# Design review of a nanobody against a Bacillaceae DNA repair methyltransferase

Target, methylated-DNA--[protein]-cysteine S-methyltransferase: MNKGFFDQVYDLVAQIPRGHVVSYSQVAGMLEQPHNARVVGWAMRQSPPERNLPSHRVVKKSGELAPGFKNQRHLLEQEGVTFDQKGRVQMKQHNWNR

Starting nanobody (VHH): QVQLVESGGGLVQAGGSLRLSCAASGFTFSSRDMGWYRQAPGKQRELVAAISDSGITYYADFVKGRFTISRGNAKNTVYLQMNSLSVEDTAVYYCATVFADSHEPTDDEYWGQGTQVTVSS

The predicted pose of the binder on its target:
Amino acid sequence: MNKGFFDQVYDLVAQIPRGHVVSYSQVAGMLEQPHNARVVGWAMRQSPPERNLPSHRVVKKSGELAPGFKNQRHLLEQEGVTFDQKGRVQMKQHNWNR
Amino acid sequence: QVQLVESGGGLVQAGGSLRLSCAASGFTFSSRDMGWYRQAPGKQRELVAAISDSGITYYADFVKGRFTISRGNAKNTVYLQMNSLSVEDTAVYYCATVFADSHEPTDDEYWGQGTQVTVSS
């Protein structure tokens, strides 16, 4: 099956469990493209609304949220995700390490 | 203010080539990811190609090696070389800033006015 890379990103992101997060570089690594975290970020920006992806569960490696996603923190908090004083996701508690 | 001005579009025979240019002003071009999008009548706008501030590129699957994105930071210009054009490539092509969710915040998304590319059979 020859899915495009954007579609592979979307399929993987759809699997992230409630209450967990992954980084852009983790997604790239899981798709065997470890040097293409930036392209993962471009794919997330282009995600089709009809796929209803849990896009809020993708964060920076540090736990920082996506700059243009104003509701991201609220959505993560509804899932029990916690944050440090600088507004970063507590990655040790919430990172999906698969 | 901010301007993105596309040029190089037009009418071309199938199998032909066009080179699109996009001149940028009013922002720090060398620090921004740039891209080319297209929109055909009745279709949604779609990403064609993108290039990061450091030169990392991406191409949509339908490009199939026919197009090349590049940038000249000294000229504040992004380019799209389009080869082996077919009727399916007919669209308005837009130059725009591209955001990856991992980049530092900017509230501003900039788009050009578009340039028509028409491929005749």

The site centred on a target helix bearing Arg38, Trp42 and Arg45. Binder Asp33, Ala50, Ser52, Tyr58 and Val98 surrounded the tryptophan. Binder Asp33 and Asp53 formed salt bridges with target Arg38, and binder Glu109 formed one with target Arg45. Numbering is sequential along each chain and follows no antibody scheme.

Every judgement of binding here was computed from predicted structures, and nothing was measured. Each round made a substitution in the reference, meaning the best design so far.

## 1. Tyr58Asp

Tyr58Asp, in CDR2, ranked worse than the starting design. The tyrosine had rested against target Phe6, Val39 and Trp42, whereas the aspartate variant could not be placed reliably. A short, charged side chain probably suited this hydrophobic patch poorly.

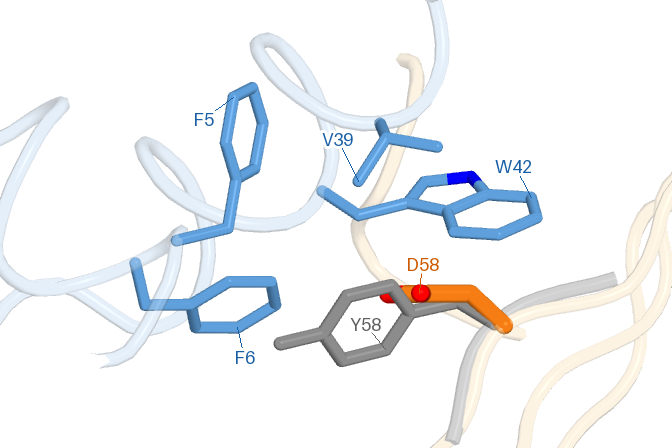
Tyr58Asp overlaid on the earlier pose, with the old side chain gray, the new one orange, and target Phe6, Val39 and Trp42 blue. Throughout, dashed lines are the polar contacts of just the one model drawn; the text goes by what most predictions agree on, which may be fewer bonds.

## 2. Tyr58Val

Tyr58Val also made binding less likely, by the model. No dependable pose emerged, although valine is nonpolar. Together with the aspartate result, this suggested that spanning target Phe6, Val39 and Trp42 took the reach of an aromatic ring.

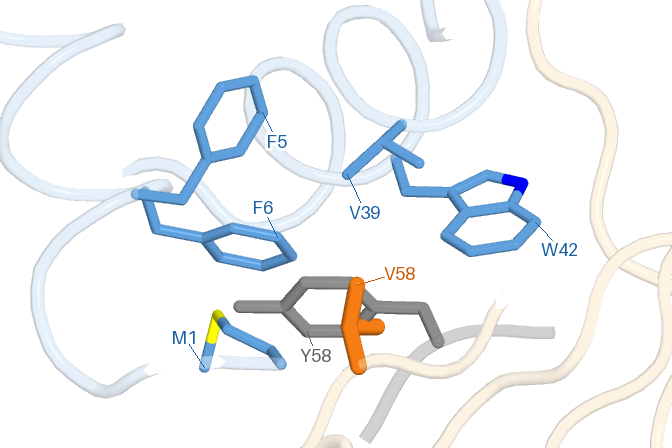
Tyr58Val beside target Phe5, Phe6, Val39 and Trp42.

## 3. Ala100Ile

In CDR3, Ala100Ile ranked below the reference. Alanine had lain against target Gly41, and with isoleucine the binding mode became uncertain. Glycine lets a partner approach a helix closely, so a branched side chain may not have fitted.

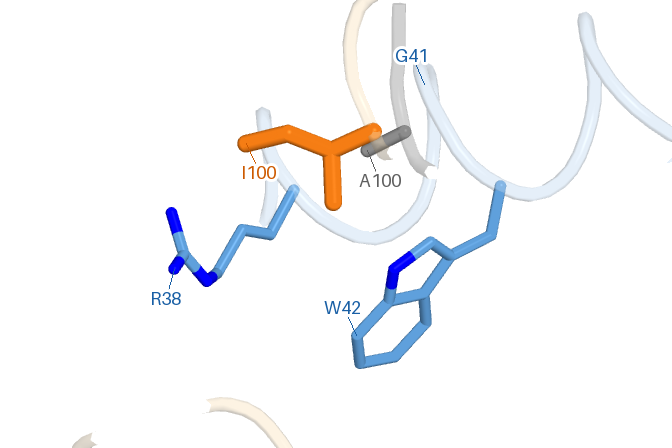
Ala100Ile with target Arg38, Gly41 and Trp42.

## 4. Asp33Ser

The CDR1 substitution Asp33Ser lowered the ranking. Aspartate had formed a salt bridge with target Arg38 while touching and hydrogen bonding to target Trp42. The variant had no convincing pose, plausibly because serine can hydrogen bond but cannot supply the charge.

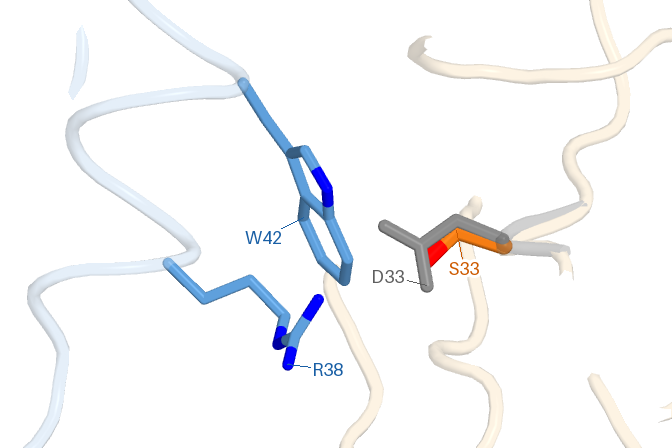
Asp33Ser overlaid on the earlier pose, near target Arg38 and Trp42.

## 5. Ser52Glu

With Ser52Glu in CDR2, the model judged binding less likely. Serine had nestled against target Arg38 and Trp42, and the variant could not be positioned with confidence. Despite the nearby arginine, glutamate may have crowded a space already served by binder Asp33 and Asp53.

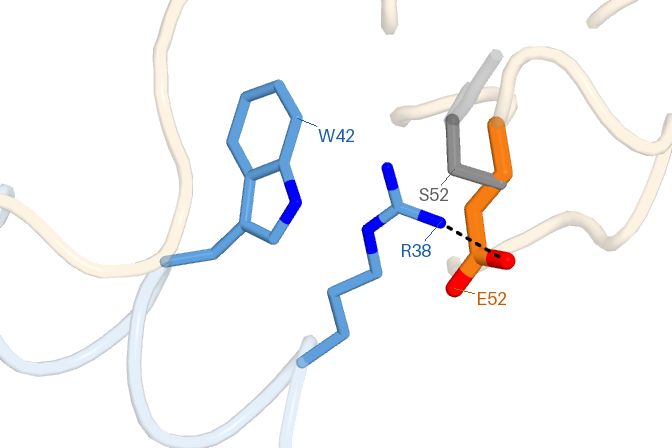
Ser52Glu next to target Arg38 and Trp42.

## 6. His103Pro

His103Pro, in CDR3, ranked better and became the reference. Histidine had only grazed target Lys60 and Pro67, whereas proline settled against target Met44, Ser55 and Phe69. Binder Pro105 also gained contact with target Arg45. The compact ring probably suited this largely nonpolar patch, and its restricted backbone may have helped shape the loop.

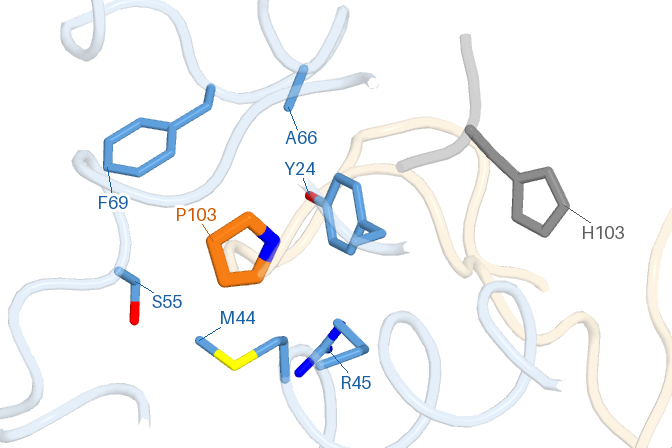
His103Pro with the old binder overlaid on the new pose, among target Met44, Arg45, Ser55 and Phe69.

## 7. Ala100Pro

Ala100Pro ranked worse than the new reference. Alanine had touched target Arg38 and Gly41, and no trustworthy pose was found with proline. Like isoleucine, proline may have been too bulky here, or it may have distorted the CDR3 backbone.

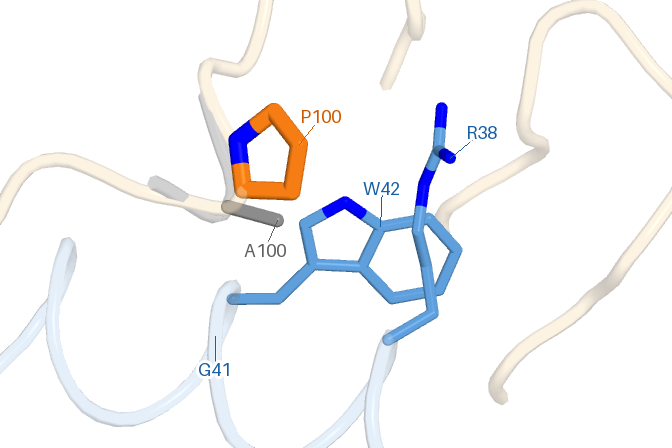
Ala100Pro beside target Arg38, Gly41 and Trp42.

## 8. Asp53Glu

Asp53Glu, in CDR2, left the ranking essentially unchanged and was not kept. The salt bridge with target Arg38 gave way to a glancing contact. That bridge thus appeared dispensable, at least while a negative charge remained nearby.

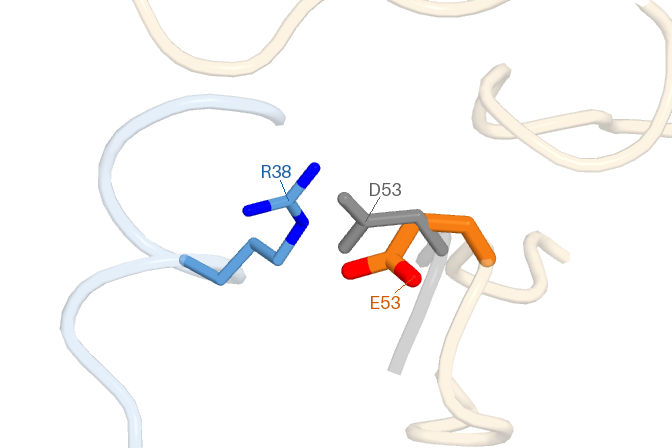
Asp53Glu near target Arg38.

## 9. Asp33Phe

By the model, the Asp33Phe variant was less likely to bind. Its placement was uncertain, and phenylalanine could reproduce neither the salt bridge to target Arg38 nor the hydrogen bond to target Trp42. Extra aromatic surface apparently did not compensate.

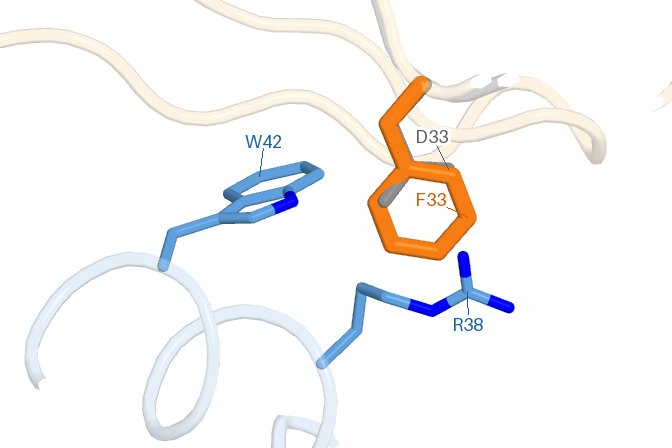
Asp33Phe overlaid on the earlier pose, with target Arg38 and Trp42.

## 10. Asp33Gln

Asp33Gln ranked far worse. No reliable pose replaced the aspartate's hold on target Arg38 and Trp42. All three replacements at this position removed the charge, which pointed to a need for the carboxylate. The contacts did not explain why glutamine cost the most.

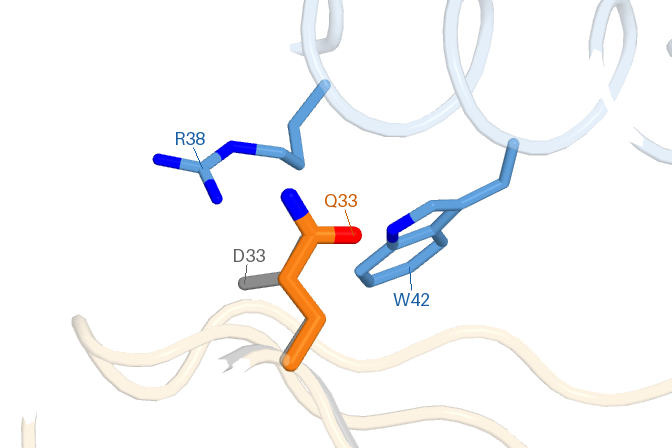
Asp33Gln overlaid on the earlier pose, beside target Arg38 and Trp42.

## 11. Pro103Glu

Pro103Glu fell behind the reference in the ranking. The pose shifted, and this CDR3 position left target Met44, Ser55 and Phe69 to lie against target Ser25, Lys60 and Lys61. Glutamate hydrogen bonded to target Ser25 and to the backbone of target Tyr24, Ser25 and Lys61.

Binder Ile56, Phe99 and Asp101 gained contacts, but binder Tyr37 lost its hydrogen bond and packing with target Gln46, and binder Ser52 parted from target Arg38. The new polar bonds seemingly did not repay what the shift gave up.

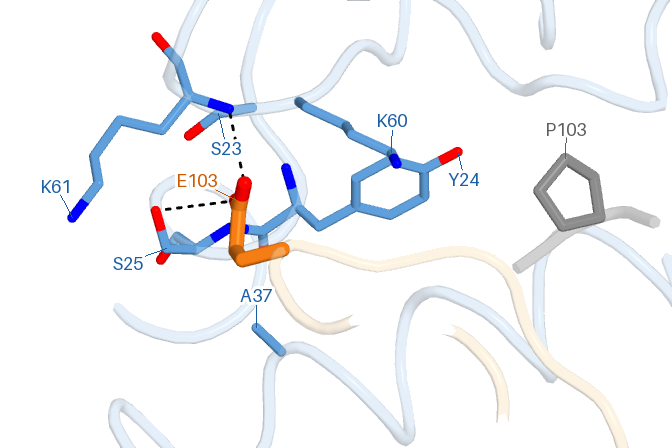
Pro103Glu with the old binder overlaid on the new pose, near target Tyr24, Ser25, Lys60 and Lys61.

## 12. Glu109Asp

Glu109Asp, in CDR3, reduced the modelled likelihood of binding. Glutamate had formed a salt bridge with target Arg45, and the variant lacked a well-defined pose. Since the charge was preserved, the shorter reach was the likely cause.

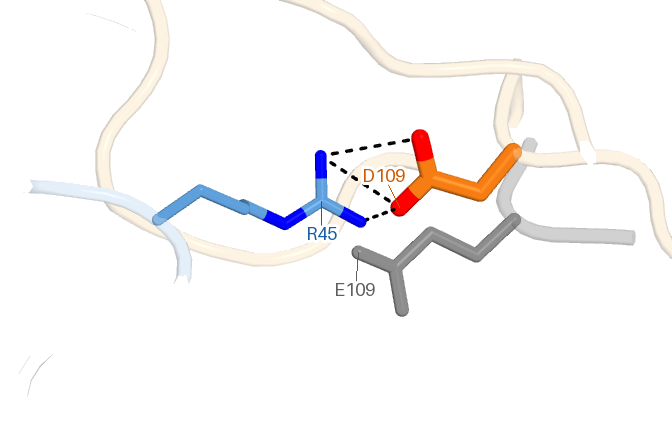
Glu109Asp with target Arg45.

## 13. Val98Ser

The ranking worsened with Val98Ser. This CDR3 valine had leaned on target Trp42, and the serine variant could not be placed with any certainty. A small hydroxyl side chain probably offered too little nonpolar surface to the indole ring.

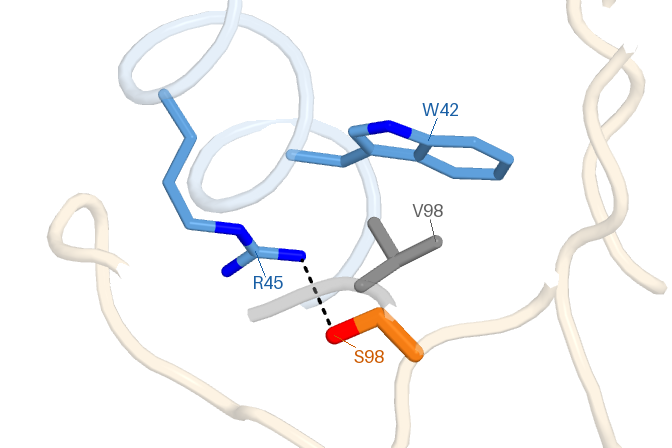
Val98Ser near target Trp42 and Arg45.

## 14. Glu104Val

Glu104Val ranked far better and was carried forward alongside Pro103. This CDR3 glutamate had paired with target Lys60 in the starting design, but in the reference it lay against target Phe69. Valine contacted both target Gly68 and Phe69, while binder Ser102 gained packing on target Pro67 and a hydrogen bond to its backbone. Removing a charge from a nonpolar surface probably let the two loops fit more closely.

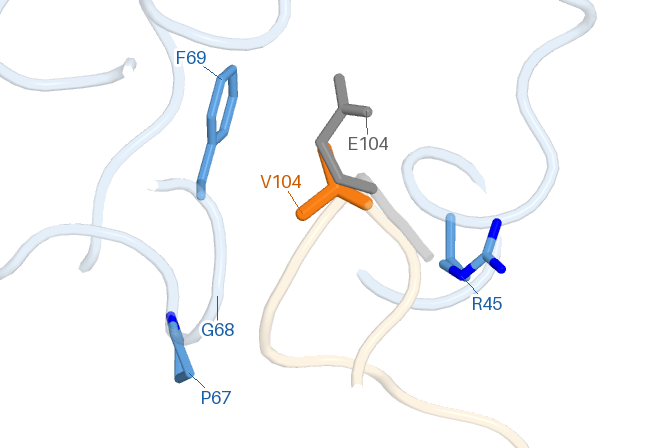
Glu104Val beside target Pro67, Gly68 and Phe69.

## 15. Asp101Arg

Asp101Arg, also in CDR3, made predicted binding less likely. Aspartate had touched target Lys60 and Pro67, while arginine kept only the proline contact. A positive charge may have been unwelcome beside the lysine.

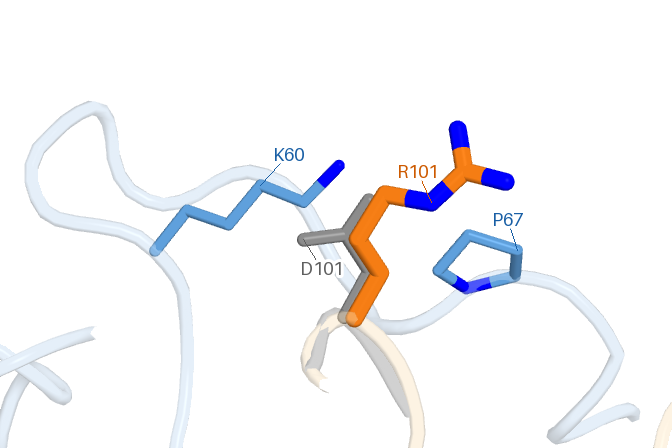
Asp101Arg with target Lys60 and Pro67.

## 16. Phe99Pro

Phe99Pro improved the ranking and joined the reference. Phenylalanine had merely brushed target Gly41, Trp42 and Arg45, whereas proline sat against Arg45. Binder Ser52 lost contact with target Arg38, as did binder Ala100 with target Gly41. Closer packing and a stiffer CDR3 may have outweighed those losses.

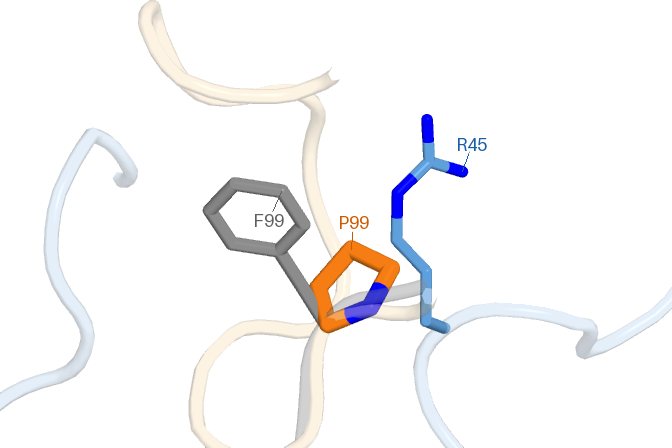
Phe99Pro next to target Arg45.

## 17. Thr106Ala

Thr106Ala ranked worse. Threonine had rested on target Pro67, but alanine made no consistent target contact. Binder Ser102 also lost its packing and backbone hydrogen bond with that proline, suggesting that threonine had supported this stretch of CDR3.

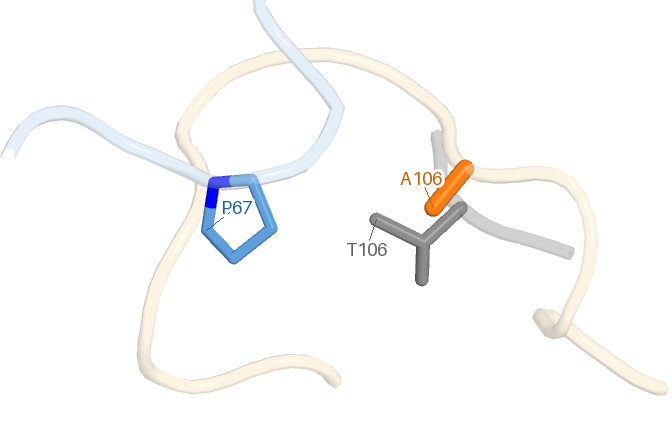
Thr106Ala near target Pro67.

## 18. Pro105Tyr

The model rated the Pro105Tyr variant less likely to bind. Proline had lain against target Arg45, while the larger tyrosine only skimmed target Arg45 and Gly68. The substitution probably sacrificed both a snug contact and some CDR3 rigidity.

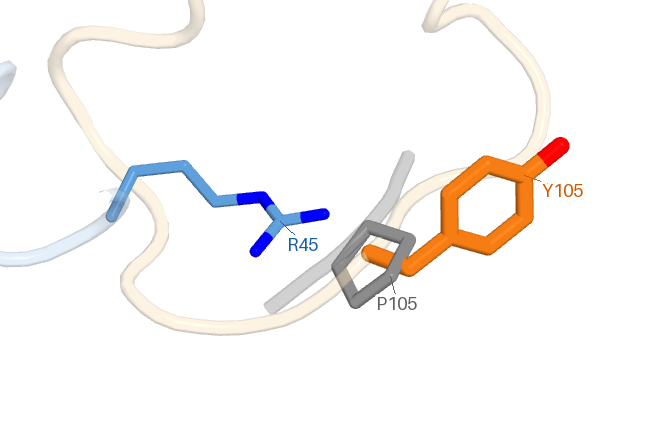
Pro105Tyr beside target Arg45.

## The resulting design

The best design combined His103Pro, Glu104Val and Phe99Pro, all in CDR3. It ranked far better than the start, and its interface was predicted with confidence.

Final nanobody: QVQLVESGGGLVQAGGSLRLSCAASGFTFSSRDMGWYRQAPGKQRELVAAISDSGITYYADFVKGRFTISRGNAKNTVYLQMNSLSVEDTAVYYCATVPADSPVPTDDEYWGQGTQVTVSS

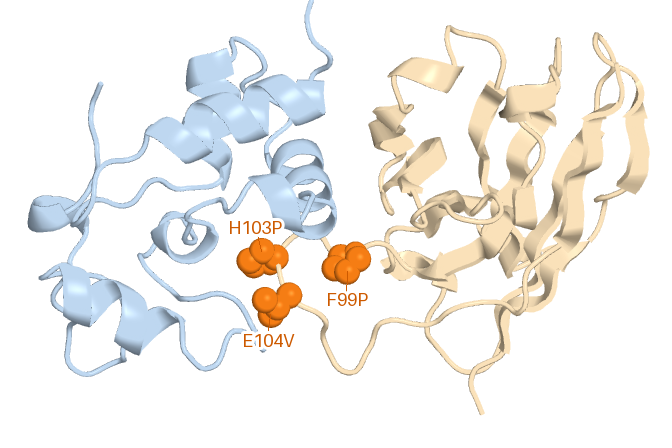
The whole final complex, with the target pale blue, the binder pale orange, and binder Pro99, Pro103 and Val104 as orange spheres.

## What this target wants from a binder

Around target Trp42, the predictions favored close packing: an aromatic ring at binder position 58 that also reached target Phe6 and Val39, a nonpolar side chain at binder position 98, and small residues at binder positions 52 and 100. They favored acids facing the target's arginines, with binder Asp33 at Arg38 and the longer binder Glu109 at Arg45. Binder position 53 accepted either acid.

In CDR3, the model preferred compact, mostly nonpolar residues. Binder Pro103 and Val104 covered the patch around target Phe69, binder Pro99 and Pro105 met target Arg45, and binder Ser102 and Thr106 held target Pro67.

The predictions disfavored neutralizing binder Asp33, shortening Glu109, shrinking Tyr58 or Thr106, enlarging Ala100 or Pro105, and placing arginine at binder position 101 or glutamate at 52, 103 or 104. Proline's value depended on its position: it helped where it replaced a large residue that scarcely met the target, and hurt where alanine already fitted closely.